Researcher: The target is the KH-like domain of the GTPase Der from Stenotrophomonas maltophilia: KTFTTSEVNKALEVAYETNPPPTIRGHVSKLRYVHPAGANPPTFIVHGTRLKELQESYKRYLENFFRKRFKLIGTPVSFIFREGT

The starting antibody Fv, with heavy (HC) and light (LC) chains each numbered sequentially, is: VH: QVQLQQSGPRLVRPSQTLSLTCAISGDSADLTTAVQSWIRQSPSRGLEWLGRTFLNEEWTNDYAVSVKSRITVNPDTSRNQFTLQLNSVTPEDTALYYCARGGLSLRSGEGSAIRYWGQGTLVTVSS VL: QSALTQPASVSGSPGQSITISCTGTSSVIRYINYLNWYQQHPDKAPKVLLYEASERASGVSSRFSGSKSGNTASLTISGLQAEDQADYHCSSRLNPRTYVFGGGTKLTVL

In silico complex, binder last:
């Protein structure tokens, strides 16, 4: 039930590539990288810019993508979004 | 470095199935780490995106409306390859076909652009 | 008809600046911030130049720049050089799950 930083970043890259975040006032939210931060529940910290503007529907998309990709369906997962530049 | 190598027949008769294979090689380059696509190019239509495949628990496909009823993209993880099948072809399907792979790094900011392209296979549909 | 429209051809002399437009229909406008530009030399596969309308891909000269306004993206090549002679394609999403390319623009360097 542990995850490497490499595999979670690849998951985020595929999730972004398949469905990138919606634009806000001509700008995009940028998801720069992710790392695991806990296992009970599985927790992922996403770093990037303009993350406060992410809609809840997009956050739910990421949660569902990771649940499916890592076979965690039925398991609560936690995402933490940290802005930085 | 990632390389995409295409193979498949260059001549297909009308009403038959066009089938092409794309093999992926290179560092960290397996089918599960990016989105794979097929794109074709003709003088009359320019570049035309046909479809993609990616892994999300199950392999998932999205196809262009123009070919959706005739196209299948199949991943083969054991051979690190993916195929294009296009059924019921007509001369309008004559084109230069490319396989393609995303995989631009989020850390570099290069997002969802298509970074890797195969060498192209010119397929002629003719009797 | 493609949902992204480009001029068929553009020409310029060495040292000049040229601009290639890519205009989307209303269905593409919400994705203009994910518009990409590709360069394609004869007998070669396309190579990404710009992504997100204006960001240069790794290794791409600062002579290439991009902008957007409304539903139109523009690629500008300054200091035109002979090796810039190529086809240029824009692409964007048509919806979250599918993509479209413009018709392509042939750049001739005189």
């Amino acid at each position: 039930k542990t995850f490497t930083t490499s595999e979670v970043n690849k998951a985020l890259e595929v999730a972004y590539e398949t469905n990138p975040p919606p634009t806000i006032r001509g700008h995009v939210s940028k998801l720069r990288y992710v790392h695991p931060a806990g296992a009970n529940p599985p927790t992922f910290i996403v770093h990037g810019t303009r993350l406060k503007e992410l809609q809840e529907s997009y956050k739910r998309y990421l949660e569902n993508f990771f649940r499916k990709r890592f076979k965690l369906i039925g398991t609560p997962v936690s995402f933490i979004f940290r802005e930085g530049t | 470095q990632v390389q995409l190598q295409q193979s498949g027949p260059r001549l297909v008769r009308p009403s038959q199935t066009l089938s092409l294979t794309c093999a992926i090689s290179g560092d960290s380059a397996d089918l599960t780490t990016a989105v794979q696509s097929w794109i074709r190019q003709s003088p009359s239509r320019g570049l035309e995106w046909l479809g993609r495949t990616f892994l999300n628990e199950e392999w998932t496909n999205d196809y262009a409306v123009s070919v959706k009823s005739r196209i299948t993209v199949n991943p083969d993880t054991s051979r690190n390859q993916f195929t294009l099948q296009l059924n019921s072809v007509t001369p309008e399907d004559t084109a230069l076909y490319y396989c393609a792979r995303g995989g631009l790094s989020l850390r570099s900011g290069e997002g969802s652009a298509i970074r890797y392209w195969g060498q192209g296979t010119l397929v002629t549909v003719s009797s | 008809q493609s949902a992204l429209t480009q001029p068929a051809s553009v020409s310029g002399s060495p040292g000049q600046s040229i601009t290639i437009s890519c205009t989307g229909t209303s269905s593409v406008i919400r994705y203009i911030n994910y518009l990409n530009w590709y360069q394609q030399h004869p007998d070669k596969a396309p190579k990404v130049l710009l992504y997100e309308a204006s960001e240069r891909a790794s290794g791409v000269s600062s002579r290439f720049s991009g902008s957007k306004s409304g539903n139109t993206a523009s690629l500008t090549i300054s200091g035109l050089q002979a090796e810039d002679q190529a086809d240029y394609h824009c692409s964007s999403r048509l919806n979250p799950r599918t993509y479209v390319f413009g018709g392509g623009t042939k750049l001739t360097v005189l």

Modeller: All structures and binding outcomes here are computed, not measured.

Researcher: The first round is HC Arg52→Phe/HC Leu104→Trp. The arginine packs against target Thr18 and hydrogen-bonds to its backbone, while the leucine grazes target Glu13. Would this variant be preferred over the start?

Modeller: No, neither is predicted to bind better, so the start stays. The phenylalanine makes no steady contact, but the tryptophan rests on target Tyr16 and HC Phe54 picks up target Val14. Gains and losses may cancel.

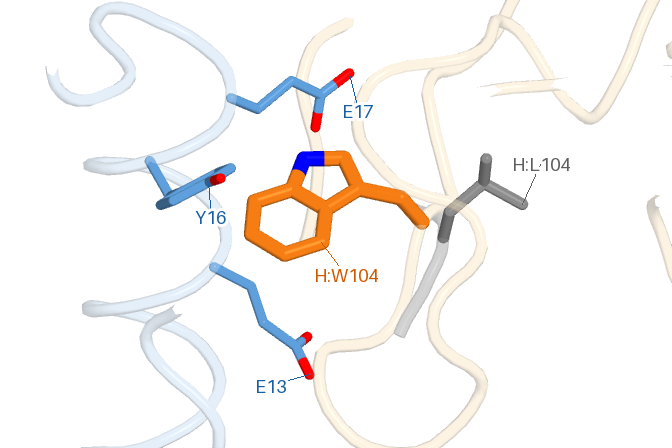
HC Leu104→Trp, with the old side chain gray, the new one orange, and target Glu13, Tyr16 and Glu17 blue. Here and below, any dashes link polar atoms that lie close in one sampled model; the text goes by what most predictions agree on, which may be fewer bonds.

Researcher: In HC Asn56→Trp/LC Arg93→Trp, the asparagine lies against target Phe65 and Lys68. The arginine hydrogen-bonds to the backbone of target Glu17 and Thr18 and touches Pro20. Is the effect on affinity positive, negative or null?

Modeller: Strongly negative, as modelled. The variant cannot be placed reliably, so the cause is uncertain, though tryptophan is bulky and unlikely to reproduce the arginine's hydrogen bonds.

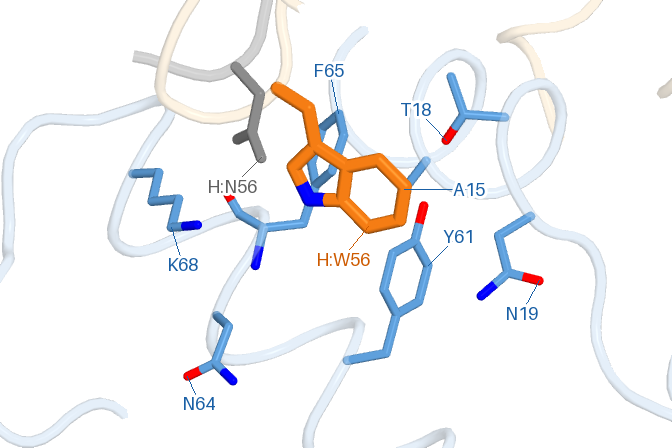
HC Asn56→Trp, laid onto the earlier pose, with target Ala15, Thr18, Asn19, Tyr61, Asn64, Phe65 and Lys68.

Researcher: Next is HC Glu57→Tyr/HC Leu106→Phe. The glutamate touches target Lys68, and the leucine, in CDR-H3, nestles among target Leu12, Glu13, Tyr16, Leu31 and Arg32. Does binding improve on the best design so far?

Modeller: No, predicted binding is on a par, and neither change is kept. The tyrosine reaches target Lys68 and Arg69. The phenylalanine keeps the leucine's neighbours but loses its backbone hydrogen bond to target Glu13. This patch seems to accept another large hydrophobic side chain.

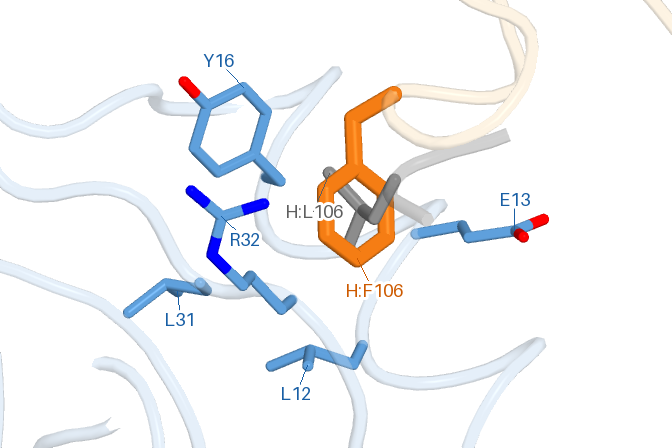
HC Leu106→Phe with target Leu12, Glu13, Tyr16, Leu31 and Arg32.

Researcher: Can HC Asn56→Leu/HC Gly102→Asp be regarded as beneficial? The asparagine contacts target Phe65 and Lys68, and the glycine's backbone hydrogen-bonds to target Glu17.

Modeller: No, it is predicted to be detrimental. The leucine preserves the asparagine's packing, but the aspartate presses against target Glu17 without that hydrogen bond. Repulsion between the carboxylates is the likely cost.

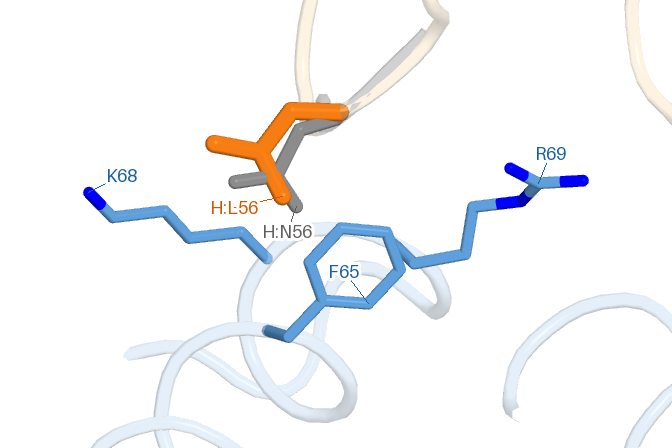
HC Asn56→Leu with target Phe65, Lys68 and Arg69.

Researcher: HC Val35→Arg/LC Arg93→His replaces a CDR-H1 valine that touches target Glu17 and bonds to it through its own backbone, plus the arginine holding the target backbone there. Does it strengthen the hold?

Modeller: No, modelled binding gets weaker. The antibody sits differently, with a salt bridge from the new arginine to target Glu13 and no lasting contact from the histidine. The bridge apparently cannot make up for the grip lost around target Glu17.

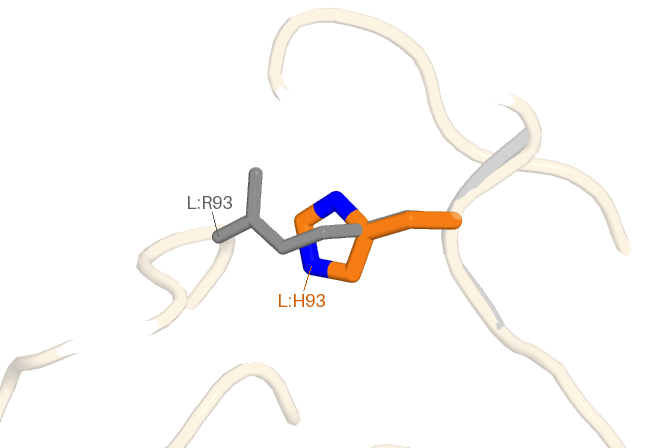
LC Arg93→His, with the old binder laid onto the new pose and no target residue near enough to draw.

Researcher: In LC Tyr34→Asn/LC Pro96→Glu, the CDR-L1 tyrosine covers target Pro20 and Val28 and hydrogen-bonds to the backbone of Pro21. The binder's proline skims target Thr18 and Asn19. Would this variant be preferred?

Modeller: No, the best design so far is predicted to bind better. No dependable pose emerges, but a small polar asparagine is probably a poor substitute for a ring lying on a proline-rich loop.

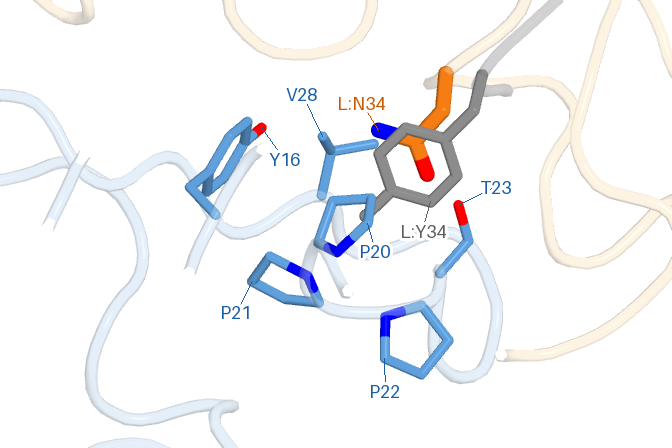
LC Tyr34→Asn with target Tyr16, Pro20, Pro21, Pro22, Thr23 and Val28.

Researcher: HC Leu106→Arg/LC Glu52→Tyr alters the leucine beside target Leu12 and Tyr16, and a CDR-L2 glutamate that hydrogen-bonds to target Tyr16 and pairs with Lys30. What is the effect on affinity?

Modeller: Negative, by prediction, and the new contacts are uncertain. Plausibly it hurts to give up the salt bridge while bringing a positive charge near target Lys30 and Arg32.

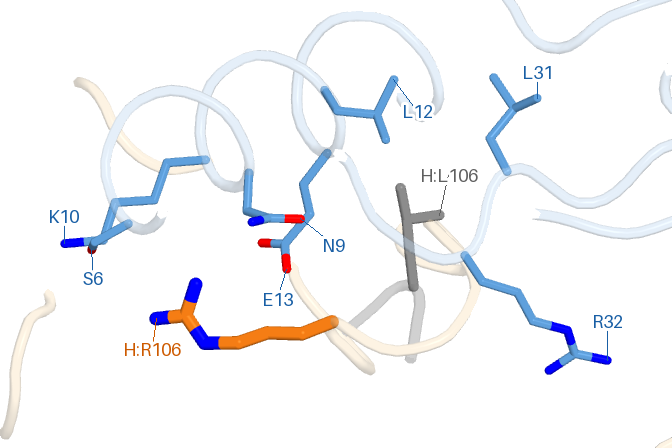
HC Leu106→Arg with target Ser6, Asn9, Lys10, Leu12, Glu13, Leu31 and Arg32.

Researcher: HC Arg52→Asp/LC Tyr34→Met removes the arginine on target Thr18 and the tyrosine on target Pro20 and Val28. Does binding improve?

Modeller: No, predicted binding declines sharply, with no trustworthy pose. Methionine lacks the tyrosine's ring and hydroxyl, and the aspartate might repel target Glu17. Either could be responsible.

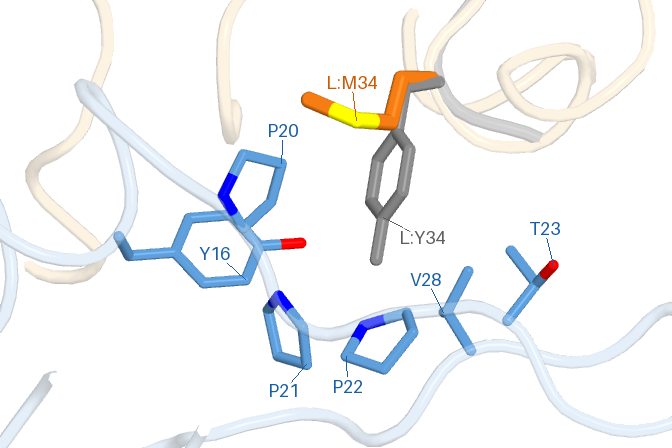
LC Tyr34→Met, laid onto the earlier pose, with target Tyr16, Pro20, Pro21, Pro22, Thr23 and Val28.

Researcher: In HC Phe54→Tyr/LC Arg93→Leu, the CDR-H2 phenylalanine leans on target Thr18 and Phe65, and the arginine holds the backbone of target Glu17 and Thr18. Is this beneficial?

Modeller: No, it is computed to be highly detrimental. The placement is unresolved, but a leucine side chain cannot donate hydrogen bonds, which may matter more than the hydroxyl added to the ring.

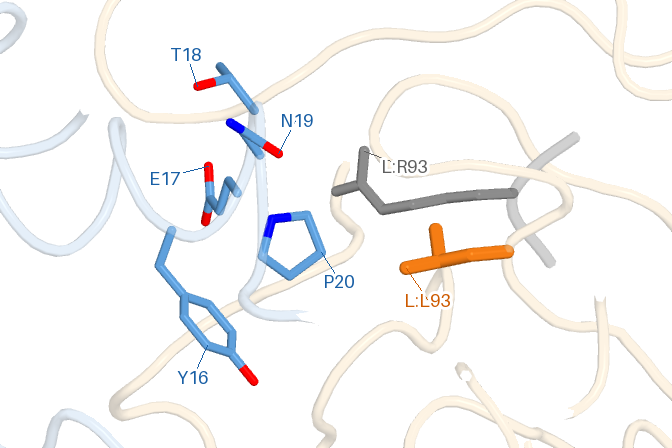
LC Arg93→Leu with target Tyr16, Glu17, Thr18, Asn19 and Pro20.

Researcher: HC Gly111→Val/LC Arg93→Asn changes that same arginine and a glycine that just brushes target Tyr16. Does it strengthen binding?

Modeller: No, binding is expected to get much weaker, again without a reliable pose. Asparagine can donate hydrogen bonds but may be too short. Every variant replacing LC Arg93 fares worse, suggesting that its reach and charge matter, although each carries a second change.

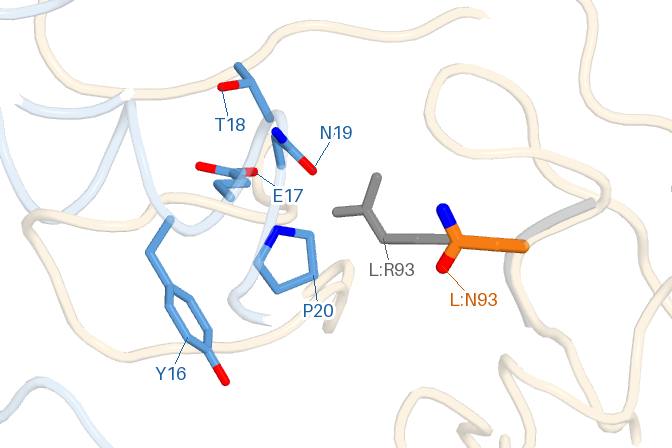
LC Arg93→Asn, laid onto the earlier pose, with target Tyr16, Glu17, Thr18, Asn19 and Pro20.

Researcher: In HC Leu55→Tyr/HC Ser112→Pro, the leucine's backbone hydrogen-bonds to target Arg69, and the CDR-H3 serine lightly meets target Glu17. Would this be preferred over the best design so far?

Modeller: Yes, it is predicted to bind better, and both changes carry forward. The tyrosine only grazes target Lys10 and Val14, and the proline has no stable contact. The pose shifts, and HC Arg52 leaves target Thr18 to form a salt bridge and hydrogen bond with Glu17. Proline may stiffen CDR-H3 helpfully, but the new residues' own contacts do not explain the gain.

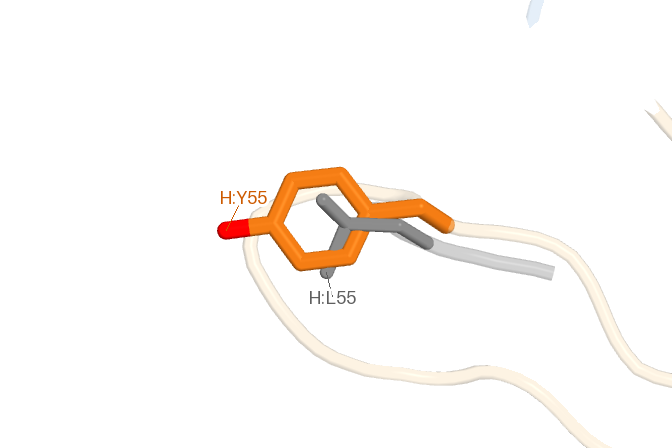
HC Leu55→Tyr, with the old binder laid onto the new pose and no target residue near enough to draw.

Researcher: Next is HC Ala113→Gly/LC Arg30→Leu. The alanine has no consistent target contact, and the arginine bonds to target Thr23 through its backbone. Is the effect positive, negative or null?

Modeller: Positive in the predictions, so both are kept. The leucine retains the backbone bonding, and the glycine makes no steady contact either. Elsewhere, HC Leu104 gains packing on target Val14 and takes over from HC Ser105 in hydrogen-bonding to target Glu17. Glycine may let CDR-H3 resettle, though neither change can be credited alone.

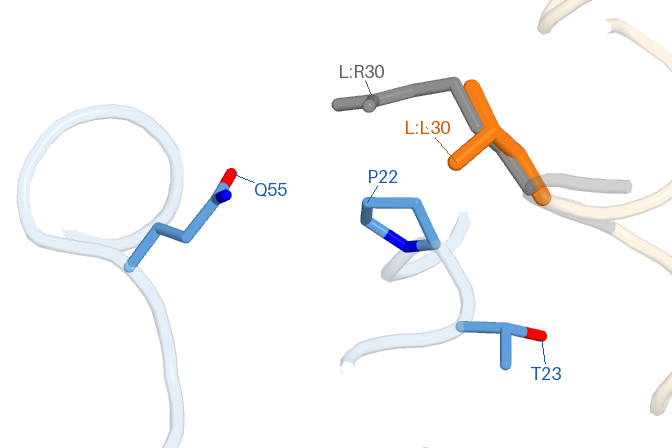
LC Arg30→Leu with target Pro22, Thr23 and Gln55.

Researcher: In HC Phe54→Tyr/LC Leu30→Arg, the phenylalanine now rests on target Glu17, and the leucine's backbone holds target Thr23. Does binding improve?

Modeller: No, modelled binding is about level, so neither is adopted. The tyrosine lies on target Val14 and Thr18, and the restored arginine adds contact with target Pro22. However, HC Arg52 loses its salt bridge to target Glu17, and HC Asn56 its hydrogen bond to target Arg69, perhaps offsetting the gains.

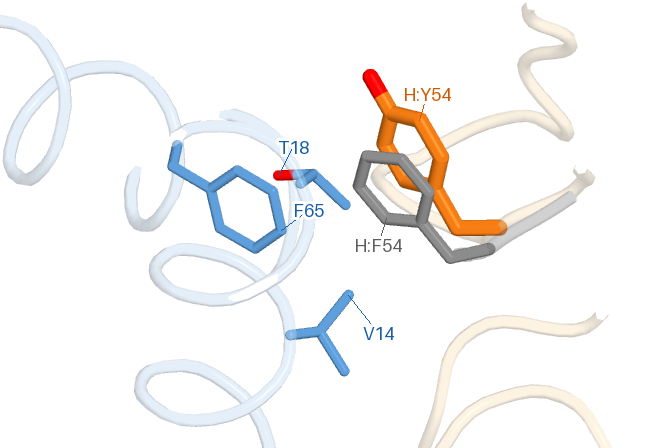
HC Phe54→Tyr, with the old binder laid onto the new pose, beside target Val14, Thr18 and Phe65.

Researcher: HC Gln36→Trp/HC Phe54→Tyr replaces that phenylalanine on target Glu17 and a CDR-H1 glutamine without steady target contact. Can it be regarded as beneficial?

Modeller: Yes, it is predicted to be beneficial, and becomes the best design so far. The tyrosine again meets target Val14 and Thr18, with similar shifts nearby, while the tryptophan makes no lasting target contact. It might support the loops from within the antibody, but this variant also differs from the previous one in keeping LC Leu30, so the cause remains open.

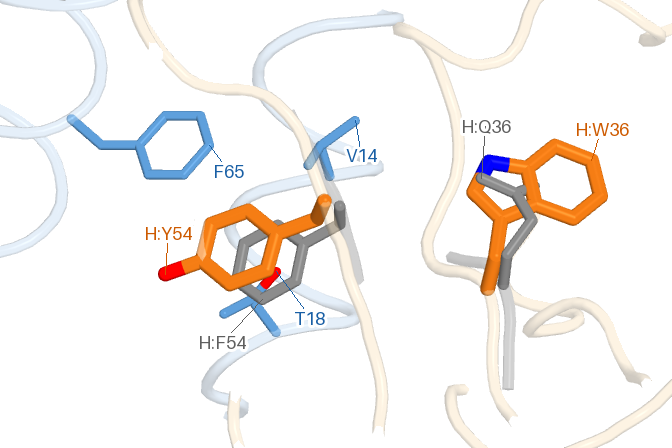
HC Gln36→Trp/HC Phe54→Tyr, with the old binder laid onto the new pose, beside target Val14, Thr18 and Phe65.

Researcher: In HC Pro112→Glu/LC Asn33→Met, the proline now sits against target Glu17 and Pro20. The asparagine hydrogen-bonds to target Thr23 and touches Val28. Does this strengthen the hold?

Modeller: No, predicted binding gets far weaker. The glutamate finds no stable partner, and the methionine keeps only target Val28. HC Gly103 and HC Leu104 lose their backbone hydrogen bonds to target Glu17, suggesting a disturbed CDR-H3.

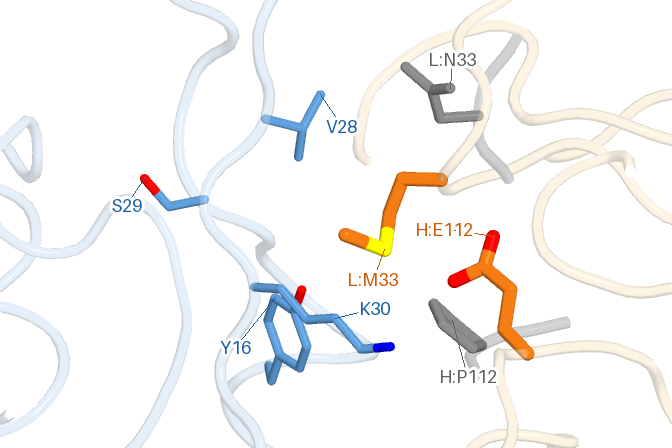
HC Pro112→Glu/LC Asn33→Met, with the old binder laid onto the new pose, beside target Tyr16, Val28, Ser29 and Lys30.

Researcher: In HC Tyr55→Thr/HC Leu106→Lys, the tyrosine's backbone bonds to target Arg69, and the leucine fits among target Asn9, Leu12, Glu13, Tyr16 and Arg32. Which way does affinity move?

Modeller: The computed effect is strongly negative. The threonine keeps the backbone bond, but the lysine loses the leucine's packing and lies near target Lys30. Like charges probably repel, consistent with the earlier decline with arginine here and the tolerance of phenylalanine.

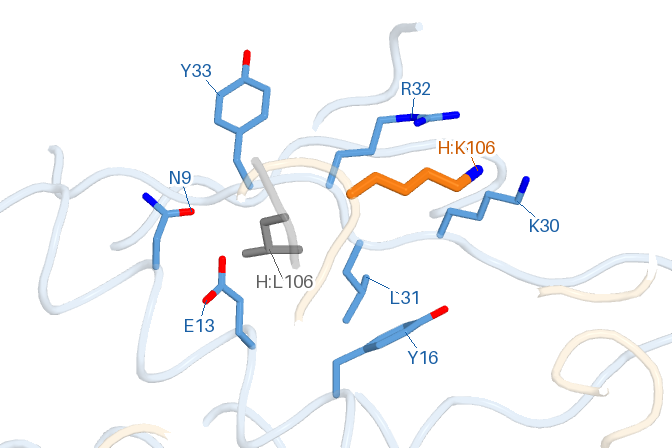
HC Leu106→Lys with target Asn9, Glu13, Tyr16, Lys30, Leu31, Arg32 and Tyr33.

Researcher: HC Glu57→Val/HC Pro112→Leu replaces the glutamate on target Lys68 and the proline on target Glu17 and Pro20. Does binding improve?

Modeller: No, predicted binding declines steeply. The valine still touches target Lys68, and the leucine adds target Tyr16 to the proline's contacts. Yet HC Gly103 and HC Leu104 again lose their bonds to target Glu17. Both proline replacements share this loss, so loop shape may matter more than extra packing.

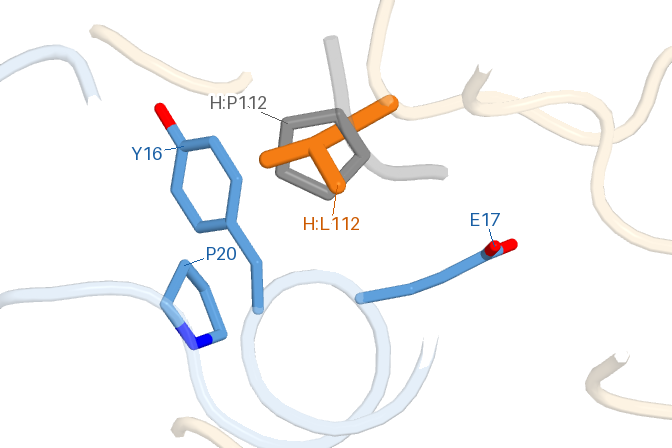
HC Pro112→Leu with target Tyr16, Glu17 and Pro20.

Researcher: Which design is best overall?

Modeller: The one carrying HC Gln36→Trp/HC Phe54→Tyr/HC Leu55→Tyr/HC Ser112→Pro/HC Ala113→Gly/LC Arg30→Leu. It is predicted to bind far better than the start, with a confidently modelled interface. Its sequence is: VH: QVQLQQSGPRLVRPSQTLSLTCAISGDSADLTTAVWSWIRQSPSRGLEWLGRTYYNEEWTNDYAVSVKSRITVNPDTSRNQFTLQLNSVTPEDTALYYCARGGLSLRSGEGPGIRYWGQGTLVTVSS VL: QSALTQPASVSGSPGQSITISCTGTSSVILYINYLNWYQQHPDKAPKVLLYEASERASGVSSRFSGSKSGNTASLTISGLQAEDQADYHCSSRLNPRTYVFGGGTKLTVL

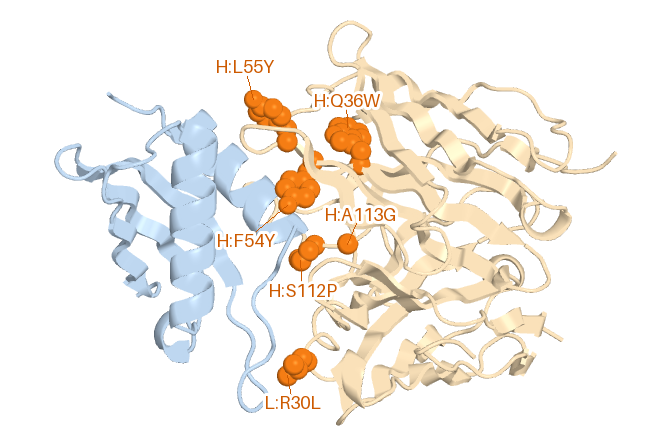
The whole final complex, with the target pale blue, the binder pale orange, and side chains differing from the start as orange spheres.

Researcher: What does this target want from a binder?

Modeller: The predictions favor hydrogen-bond donors around target Glu17. In the best design, the backbones of HC Gly103, HC Leu104 and HC Gly113 supply them, probably helped by a rigid proline at HC 112. LC Arg93 adds a salt bridge and holds the neighbouring target backbone.

They also favor a hydrophobic side chain at HC 106, leucine or phenylalanine, against target Leu12 and Tyr16, and a tyrosine at LC 34 over target Pro20, Pro21 and Val28. LC Asn33 offers target Thr23 a polar partner, and LC Glu52 complements target Lys30. In CDR-H2, HC Tyr54 covers target Val14 and Thr18, while HC Asn56 bonds to the backbone of target Phe65 and Arg69.

Because the changes come in pairs, these individual preferences are inferences. Still, the predictions argue against an acid at HC 102, a positive charge at HC 106, and replacing LC Arg93, LC Tyr34 or HC Pro112.